Reshaping a minibinder against an MBL fold metallo-hydrolase

A phenylalanine on one of the target's strands is the landmark of this site, touched by both a strand and a helix of the starting 93-residue minibinder. The target is an MBL fold metallo-hydrolase from Segatella copri, possibly just one domain of it. Every structure and every verdict on binding here comes from computation, not experiment.

Target sequence: MRIMKLTYIFHSGFAVETQSCVLVFDYWMDPADCMPVILSKGKPVYVLVSHFHEDHFSREIFSWRKRYPQTSFTYILSKDIIRHHRCQKVEADVLMVKGKSWCDKNIKIVAAGSNDSGVSWIVEVAGKRIFHAGDHSRTSKARDTTKL

Starting binder: EKKLNLDDYDSWILIQQEKDGKKTYFFLAIRKISGKKTKKKRVKIFLGNGKVLEADVDIDPNTTVTITISDDDTFEESEDFKKIVEEVEKIFQ

Co-folded model of the target and the binder:
């Protein structure tokens, strides 16, 4: 039996803890101070950022390598974050655009399209599939229904 | 009786797992409750054991939500939840 913990951090930020690794989606802020416990357990951490907007991304994620030196971090960023100058290309381990997939020994990810410049995430990990919308507000299916 | 609508949520995550060819889903979604004097958000959780929780959660800086999901969790789908799953699958396909 495998156990997975799903934690809401703040805004669009979520963490998923599996037996083999940790996923962190769209981290911005951690008002409840839940991240130190999650990030310090020694599992590989994958940080996925879907979109350049402020409430989906904080440069704080890059400080985590120094703050948690026993933990490996892989930064998986939508290319629109570079395009909007929120970080430099060398700060990303993996750059993702709509339609691209990437994998390693722990996870497989696919960047799905959105109605915006970012991506949405499909992640396969620990025998499960995880969907995270990013900035996928769709009132939407129709455009003129862009608000509600 | 309010219909479940994906557009009512500021953020969400859906987890799909499969056992013996049968898919089950867990859905965590956050919505801000309107009001001048509160920053609470309503959390709706569809658990793999068929339980749906909806609660007002005070999600000012000191509040978080954690759920535990097991491979053995089973799932009974409501019609509202089936619509959510269909909407999510459309977004990603």
């Amino acid at each position: 039996m495998r156990i997975m913990k799903l934690t809401y951090i703040f805004h669009s930020g979520f963490a998923v803890e599996t037996q083999s690794c940790v996923l962190v989606f769209d981290y911005w802020m951690d008002p409840a101070d839940c991240m130190p416990v999650i990030l310090s357990k020694g599992k590989p951490v994958y940080v996925l950022v879907s979109h350049f907007h402020e409430d989906h991304f904080s440069r704080e994620i890059f400080s985590w390598r120094k703050r948690y030196p026993q933990t490996s971090f892989t930064y998986i960023l939508s290319k629109d974050i570079i395009r909007h100058h929120r970080c430099q290309k060398v700060e990303a381990d993996v750059l993702m655009v709509k339609g691209k997939s990437w994998c390693d020994k722990n996870i497989k990810i696919v960047a799905a399209g959105s109605n915006d410049s970012g991506v949405s995430w499909i992640v396969e990990v620990a025998g499960k599939r995880i969907f995270h919308a990013g900035d996928h507000s769709r009132t939407s299916k129709a455009r003129d229904t862009t608000k509600l | 009786e309010k219909k479940l609508n994906l557009d009512d949520y500021d953020s969400w995550i859906l987890i799909q797992q499969e056992k013996d060819g049968k898919k089950t889903y867990f859905f965590l979604a956050i919505r801000k409750i309107s009001g001048k004097k509160t920053k609470k958000k309503r959390v709706k959780i569809f658990l793999g054991n068929g339980k749906v929780l909806e609660a007002d959660v005070d999600i000012d800086p000191n509040t978080t939500v954690t759920i535990t999901i097991s491979d053995d969790d089973t799932f009974e789908e409501s019609e509202d939840f089936k619509k959510i799953v269909e909407e999510v699958e459309k977004i990603f396909q």

The starting design pairs its first strand with target Arg129 and Phe131, and its fifth with target Met4, Leu6 and Tyr8. All swaps are in the binder, each made on the current lead, the best design so far.

1. L28I and I69V alter the second and fifth strands. Binder Leu28 rests against target Leu6 and Phe14, and Ile69 makes a backbone hydrogen bond with target Met4. Compared with the starting design, the pair produces looser predicted binding. Val69 keeps its bond, but Ile28 no longer reaches Phe14. Branching nearer the backbone may fit poorly at 28, though either swap could be responsible.

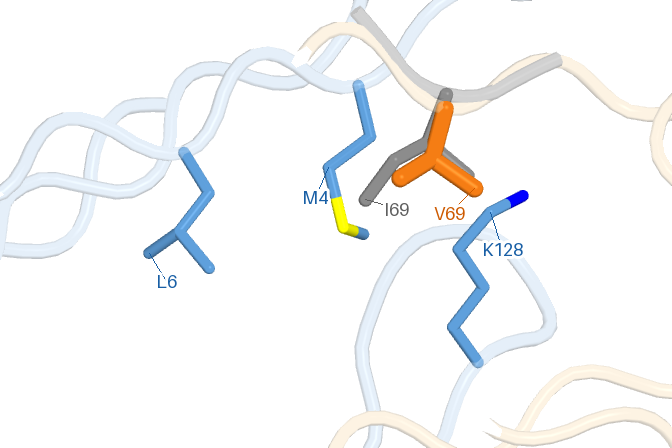
I69V near target Met4, Leu6 and Lys128, with the old side chain gray, the new one orange and target residues blue. Throughout, dashed lines are the polar contacts of just the one model drawn; some don't hold up in repeat predictions, and the text doesn't count them.

2. D71Y and D72Y replace neighboring loop aspartates. Binder Asp71 pairs its backbone with target Arg2 and forms a salt bridge to target Lys128, while Asp72 grazes target Met1. Predicted binding comes out weaker than for the current lead. Tyr71 merely leans on Lys128, and Tyr72 finds no lasting partner. A neutral ring seems a poor substitute for an acid in this basic corner.

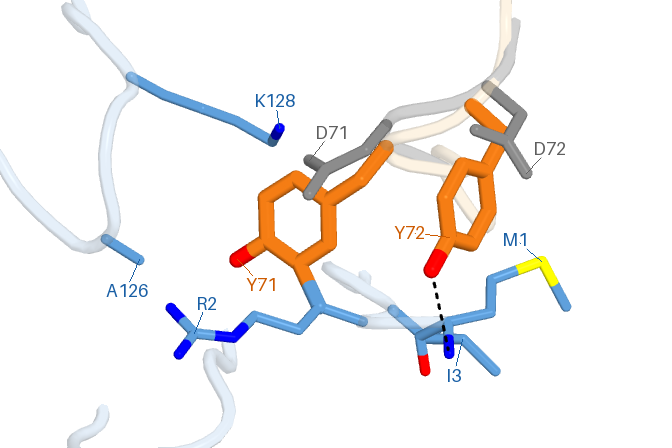
D71Y and D72Y with target Met1, Arg2, Ile3, Ala126 and Lys128.

3. D7S changes a loop residue with no regular partner, and I13L a first-strand residue nestled against target Leu6, Phe14, Phe25 and Ile130. The variant behaves, in the model, as an equivalent binder. Leu13 gives up Leu6 and Ile130 but picks up target His132, and Ser7 brushes target His136. This largely hydrophobic patch apparently accepts either isomer.

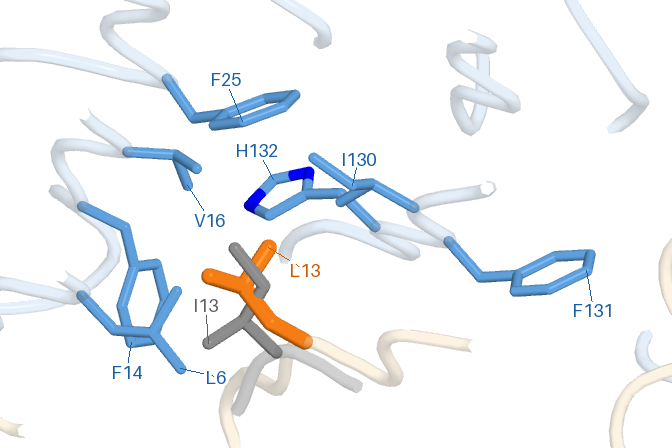
I13L among target Leu6, Phe14, Val16, Phe25, Ile130, Phe131 and His132.

4. P61V and N62S lie in the loop before the fifth strand. Binder Pro61 sits on target Pro31 and bonds to the backbone of target Ala32, and Asn62 lightly touches both. The swaps produce predicted binding equivalent to the current lead's. Val61 loses the bond and only skims Pro31, while Ser62 stays marginal, suggesting that little depends on the proline's contacts.

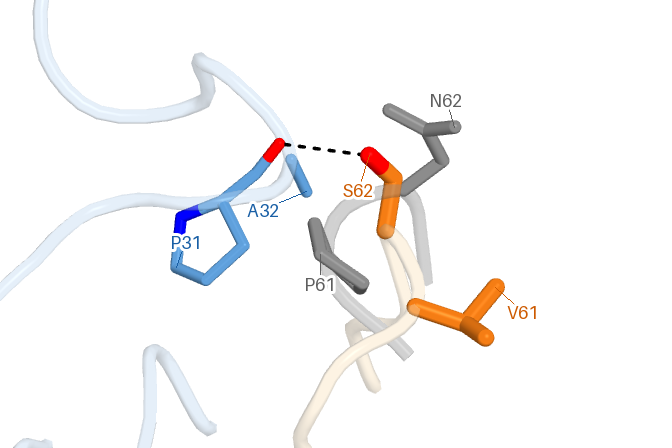
P61V and N62S beside target Pro31 and Ala32.

5. D7E lengthens the unpartnered loop acid, and I91L changes a helix residue lying against target His136. Computed binding comes out about equal to the current lead's. Glu7 reaches target Arg138, while Leu91 all but lets go of His136. A small gain may offset a small loss, and the starting design stays in front.

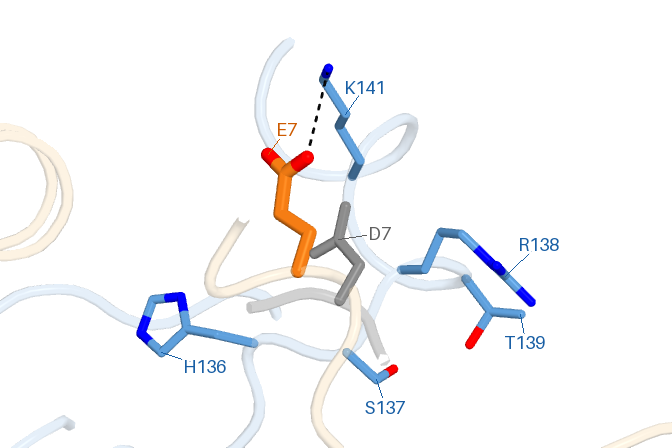
D7E with target His136, Ser137, Arg138, Thr139 and Lys141.

6. W12V and L14V shrink two first-strand side chains. Binder Trp12 covers target Phe131 and Ala133, and Leu14 both touches Phe131 and pairs with its backbone. The variant is predicted to be an improved binder and becomes the current lead. Val12 gains a backbone hydrogen bond to Ala133, Val14 keeps the leucine's contacts, and binder Ser11 adds a bond to target Ser12. Valine favors strands, and shedding bulk may let the pairing extend, though the credit belongs to both swaps together.

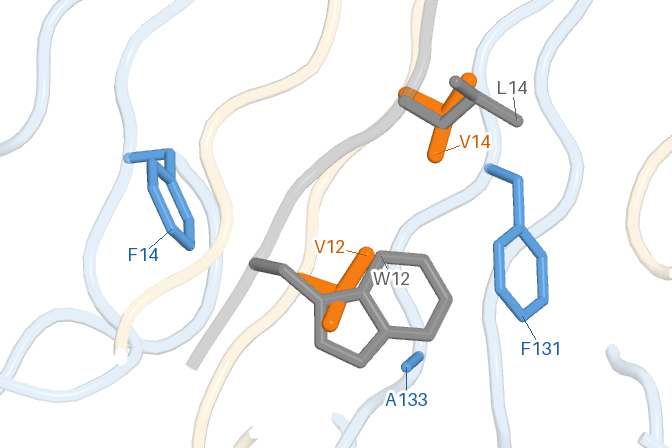
W12V and L14V with target Phe14, Phe131 and Ala133.

7. I69V returns, now with I91F. Binder Ile69 pairs with target Met4, and in this lead Ile91 fits against target Ile122 and Phe131. The combination produces much looser predicted binding. Val69 retains its bond, and Phe91 holds Phe131 but loses Ile122. The ring may be too bulky there, although I69V also featured in the first trial's decline.

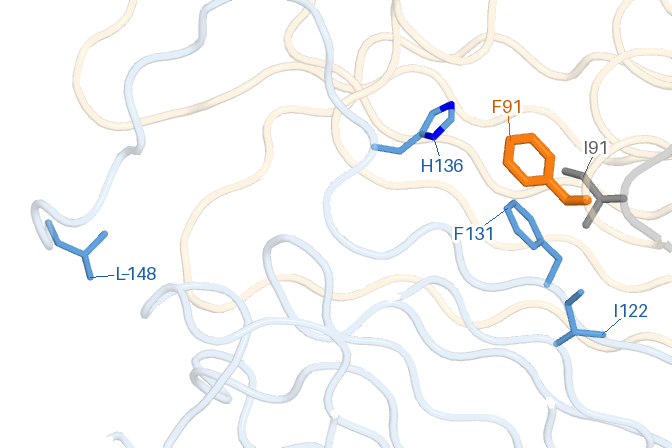
I91F with target Ile122, Phe131, His136 and Leu148.

8. I30V trims a second-strand residue touching target Tyr8. F92H replaces a helix residue that lies across target Ile122, Arg129, Ile130 and Phe131 and bonds to Arg129 through its backbone. Modelled binding comes out weaker than for the current lead. Val30 still meets Tyr8, but His92 has no dependable contact, and binder Ile91 slips off Phe131. A polar ring probably cannot hold the helix on this greasy surface.

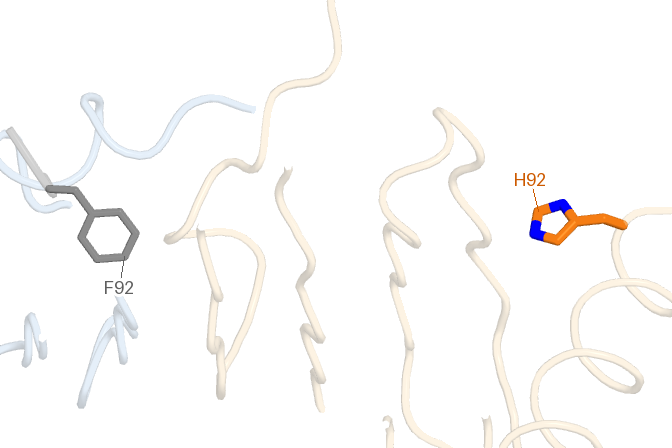
F92H, with the old binder laid onto the new pose.

9. T64D changes a loop threonine that bonds to the backbone of target Tyr8 and touches target Ala32. V88L enlarges a helix residue that just grazes target Phe131. The variant behaves as a severely compromised binder in the prediction. Asp64 loses both contacts and rests on target Thr7, while Leu88 engages nothing consistently. The lost bond, at the entrance to the fifth strand, is a plausible cause.

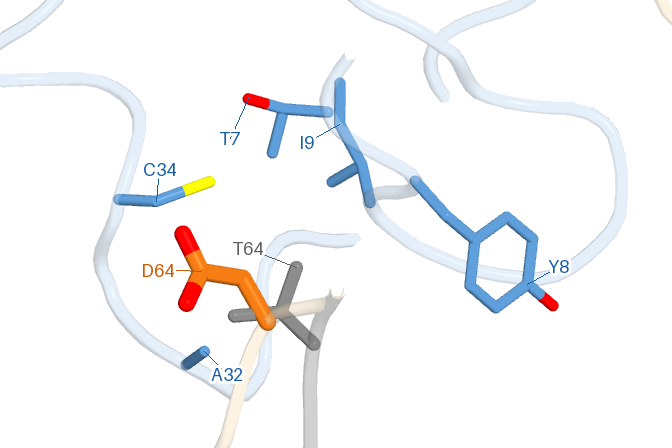
T64D with target Thr7, Tyr8, Ile9, Ala32 and Cys34.

10. N62D and D71N move a negative charge between loops. Binder Asn62 skims target Pro31 and Ala32, whereas Asp71 now makes salt bridges to both target Arg2 and Lys128. The exchange produces far looser predicted binding. Asp62 remains peripheral. Asn71 keeps the backbone pairing and hydrogen-bonds to Lys128, but the salt bridges are gone. Since the amide has nearly the same shape, charge is the likely issue.

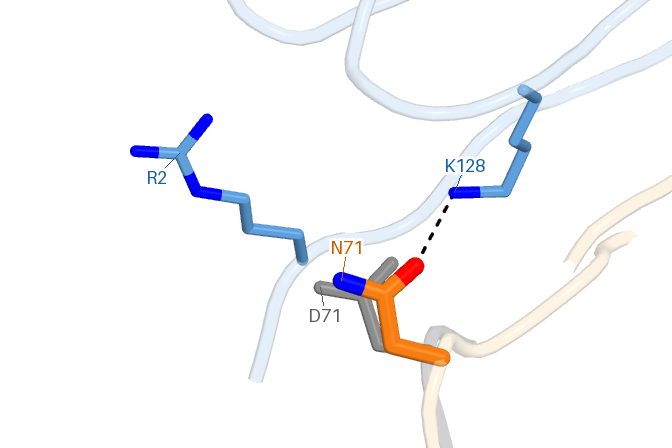
D71N with target Arg2 and Lys128.

11. L6T alters a binder loop leucine in faint contact with target Phe131 and His136, and D71E lengthens the acid bridging target Arg2 and Lys128. Predicted binding comes out much weaker than for the current lead. Thr6 only brushes His136. Glu71 stays against Arg2 but forms neither salt bridge, so the acid's reach probably matters as well as its charge.

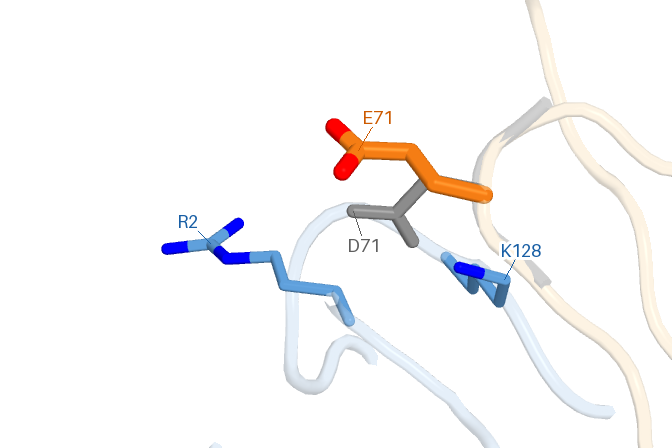
D71E with target Arg2 and Lys128.

12. Y9F and T63V each remove a hydroxyl from a loop residue that has no regular contact with the target. The variant is modelled as an improved binder and takes over as the current lead. Phe9 grazes target His136, and Val63 grazes target Ile9 and Ala32. Nearby, binder Leu6 settles onto target Phe131 and binder Asp7 bonds to His136. The swapped residues touch too lightly to explain the gain, so the effect may be indirect.

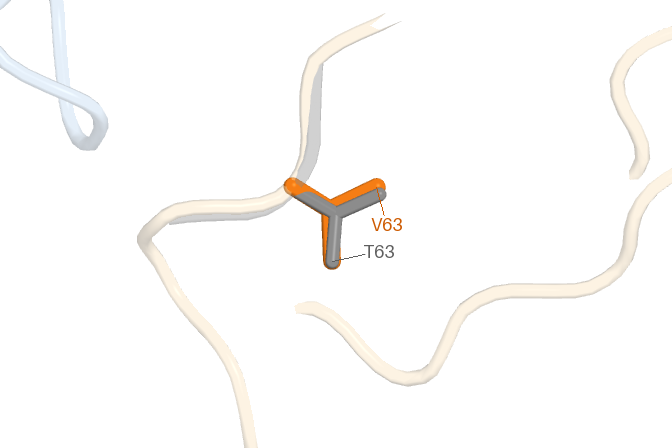
T63V, with no target residue near enough to be drawn.

13. L28M changes the residue lying on target Leu6, Tyr8 and Phe14, and I67L a fifth-strand residue that both touches target Leu6 and pairs with its backbone. Together they produce equivalent predicted binding, and neither is kept. Met28 preserves the leucine's contacts, presumably helped by its flexibility. Leu67 keeps the backbone bond but loses the side-chain contact.

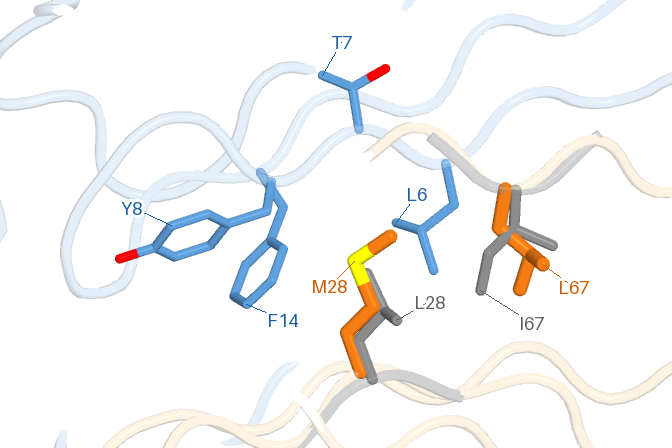
L28M and I67L with target Leu6, Thr7, Tyr8 and Phe14.

14. V12S and I15G both fall in the first strand. Binder Val12 pairs with target Ala133, and Ile15 sits among target Met4, Leu6, Lys128 and Ile130. Computed binding comes out far weaker than for the current lead. The model cannot place this variant reliably, so its contacts are unknown. Glycine removes a well-packed side chain, and both replacements favor strands less, which could undo the pairing.

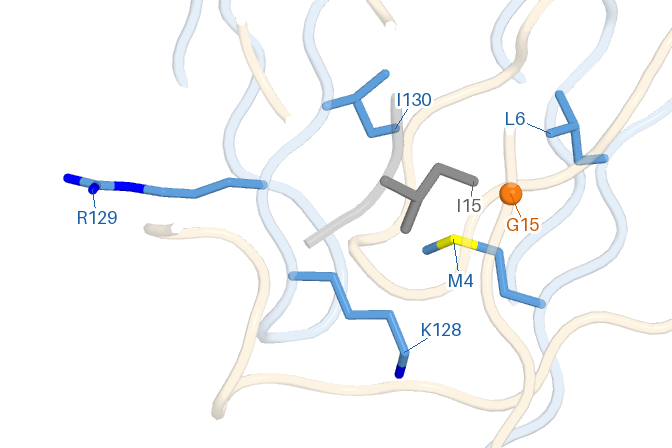
I15G, with the variant laid onto the earlier design's pose, near target Met4, Leu6, Lys128, Arg129 and Ile130.

15. I67L comes back alongside I69T, at binder residues paired with target Leu6 and Met4, respectively. The variant behaves as a badly compromised binder in the model. Both backbone bonds survive and Thr69 even touches Met4, so the local contacts explain little. Because I67L was tolerated in trial 13, suspicion falls on the threonine, which may pack less well within the binder.

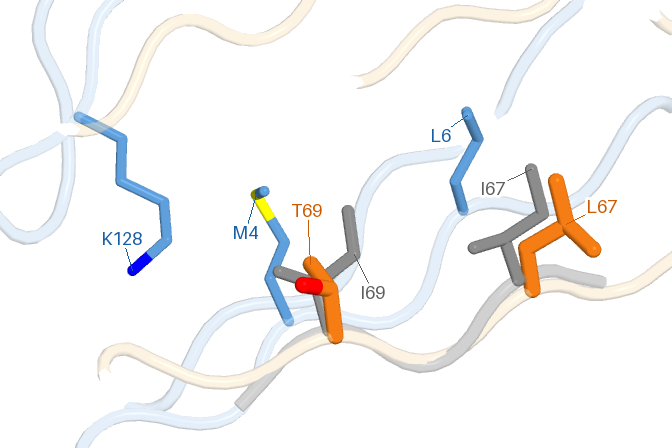
I69T and I67L with target Met4, Leu6 and Lys128.

16. G35E adds a side chain at a second-strand position with no regular partner, and N62H replaces the asparagine skimming target Pro31 and Ala32. The pair produces tighter predicted binding and gives the new current lead. Glu35 meets target Thr146, His62 sits on Ala32, and binder Asp10 gains a salt bridge to target Arg143, although binder Pro61 loses its backbone bond. Broader contact at the rim may be what helps, with neither swap isolated.

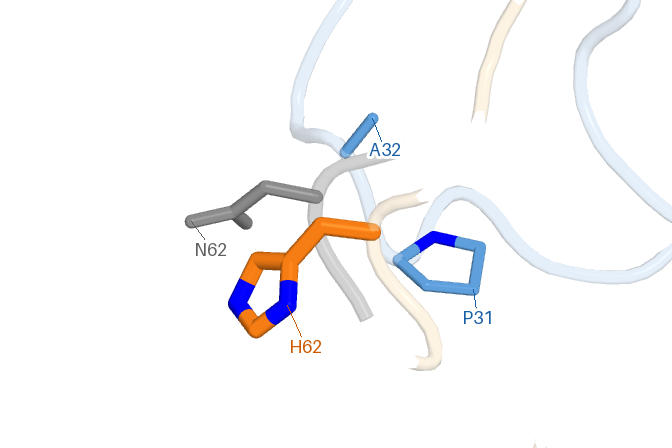
N62H beside target Pro31 and Ala32.

17. D7G removes a side chain that now bonds to target Asn115 and touches target Arg138. V65P changes the fifth-strand residue paired with target Tyr8. Predicted binding comes out much weaker than for the current lead. Gly7 only brushes target His136 and Ser137, and the salt bridges from binder Asp10 and Lys32 disappear. Pro65 keeps a backbone bond and touches Tyr8, but proline lacks an amide hydrogen and may strain the strand. A floppier loop could also contribute.

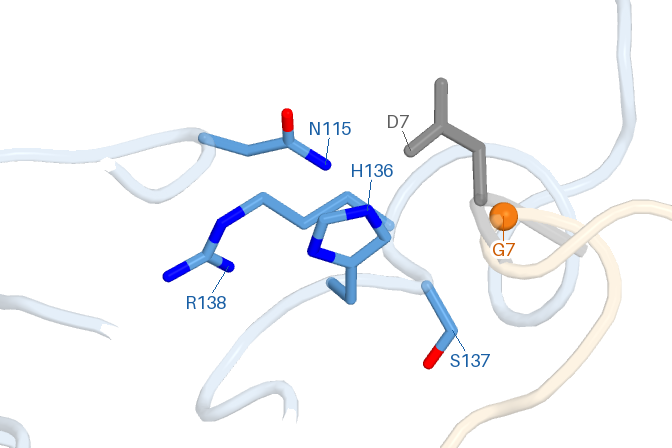
D7G with target Asn115, His136, Ser137 and Arg138.

18. T68E and I69W enlarge adjacent fifth-strand residues. Binder Thr68 grazes target Ile3, Met4 and Lys5, and Ile69 pairs with Met4. The variant is predicted to be a compromised binder. Glu68 forms a salt bridge to Lys5 and Trp69 spreads over Met4, Lys5 and target Leu6, yet binder Ile15 loses target Met4 and Val16. The indole may gain its contacts at the first strand's expense.

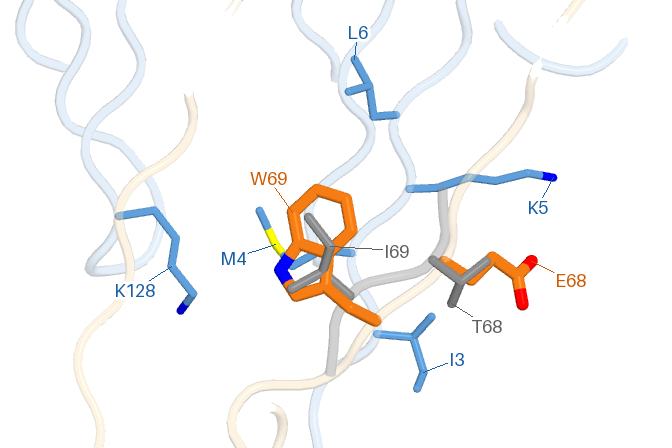
I69W and T68E with target Ile3, Met4, Lys5, Leu6 and Lys128.

The best design overall is the one from trial 16, carrying Y9F, W12V, L14V, G35E, N62H and T63V. It is predicted to bind far better than the start, and its interface is modelled with confidence.

Final binder: EKKLNLDDFDSVIVIQQEKDGKKTYFFLAIRKISEKKTKKKRVKIFLGNGKVLEADVDIDPHVTVTITISDDDTFEESEDFKKIVEEVEKIFQ

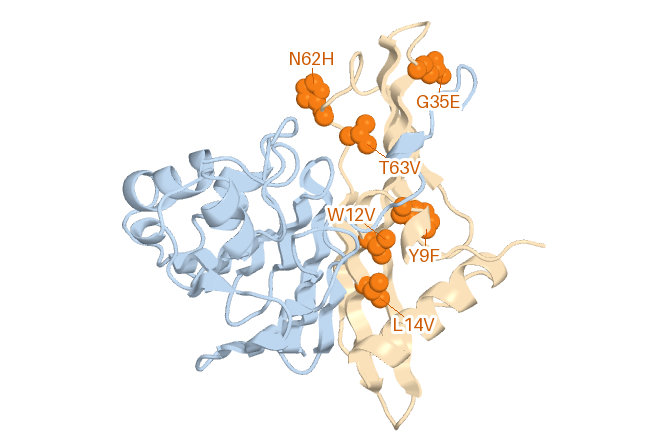
The whole final complex, target pale blue and binder pale orange, with side chains that differ from the start as orange spheres.

For this target, the predictions favor backbone pairing on two fronts: binder positions 12, 14 and 16 along target Ala133, Phe131 and Arg129, and positions 65, 67, 69 and 71 along target Tyr8, Leu6, Met4 and Arg2. They favor compact valines at 12 and 14, and flexible or aliphatic hydrophobes at 13, 15 and 28 over the patch around target Leu6, Phe14 and Ile130. Binder Ile91 and Phe92 suit the surface of target Ile122 and Phe131. Among polar positions, the models prefer aspartate at 71 for target Arg2 and Lys128, and threonine at 64 for the backbone of target Tyr8. At the rim, the favored design has nonpolar residues at 9 and 63, glutamate at 35 and histidine at 62.

The predictions argue against glycine or proline in the paired strands, a polar ring at 92, an aromatic at 91, and replacing Asp71 even with a close relative. Every variant that changes Ile69 also fares worse, for reasons the contacts leave unclear. Since the swaps all come in pairs, each single-position preference remains an inference.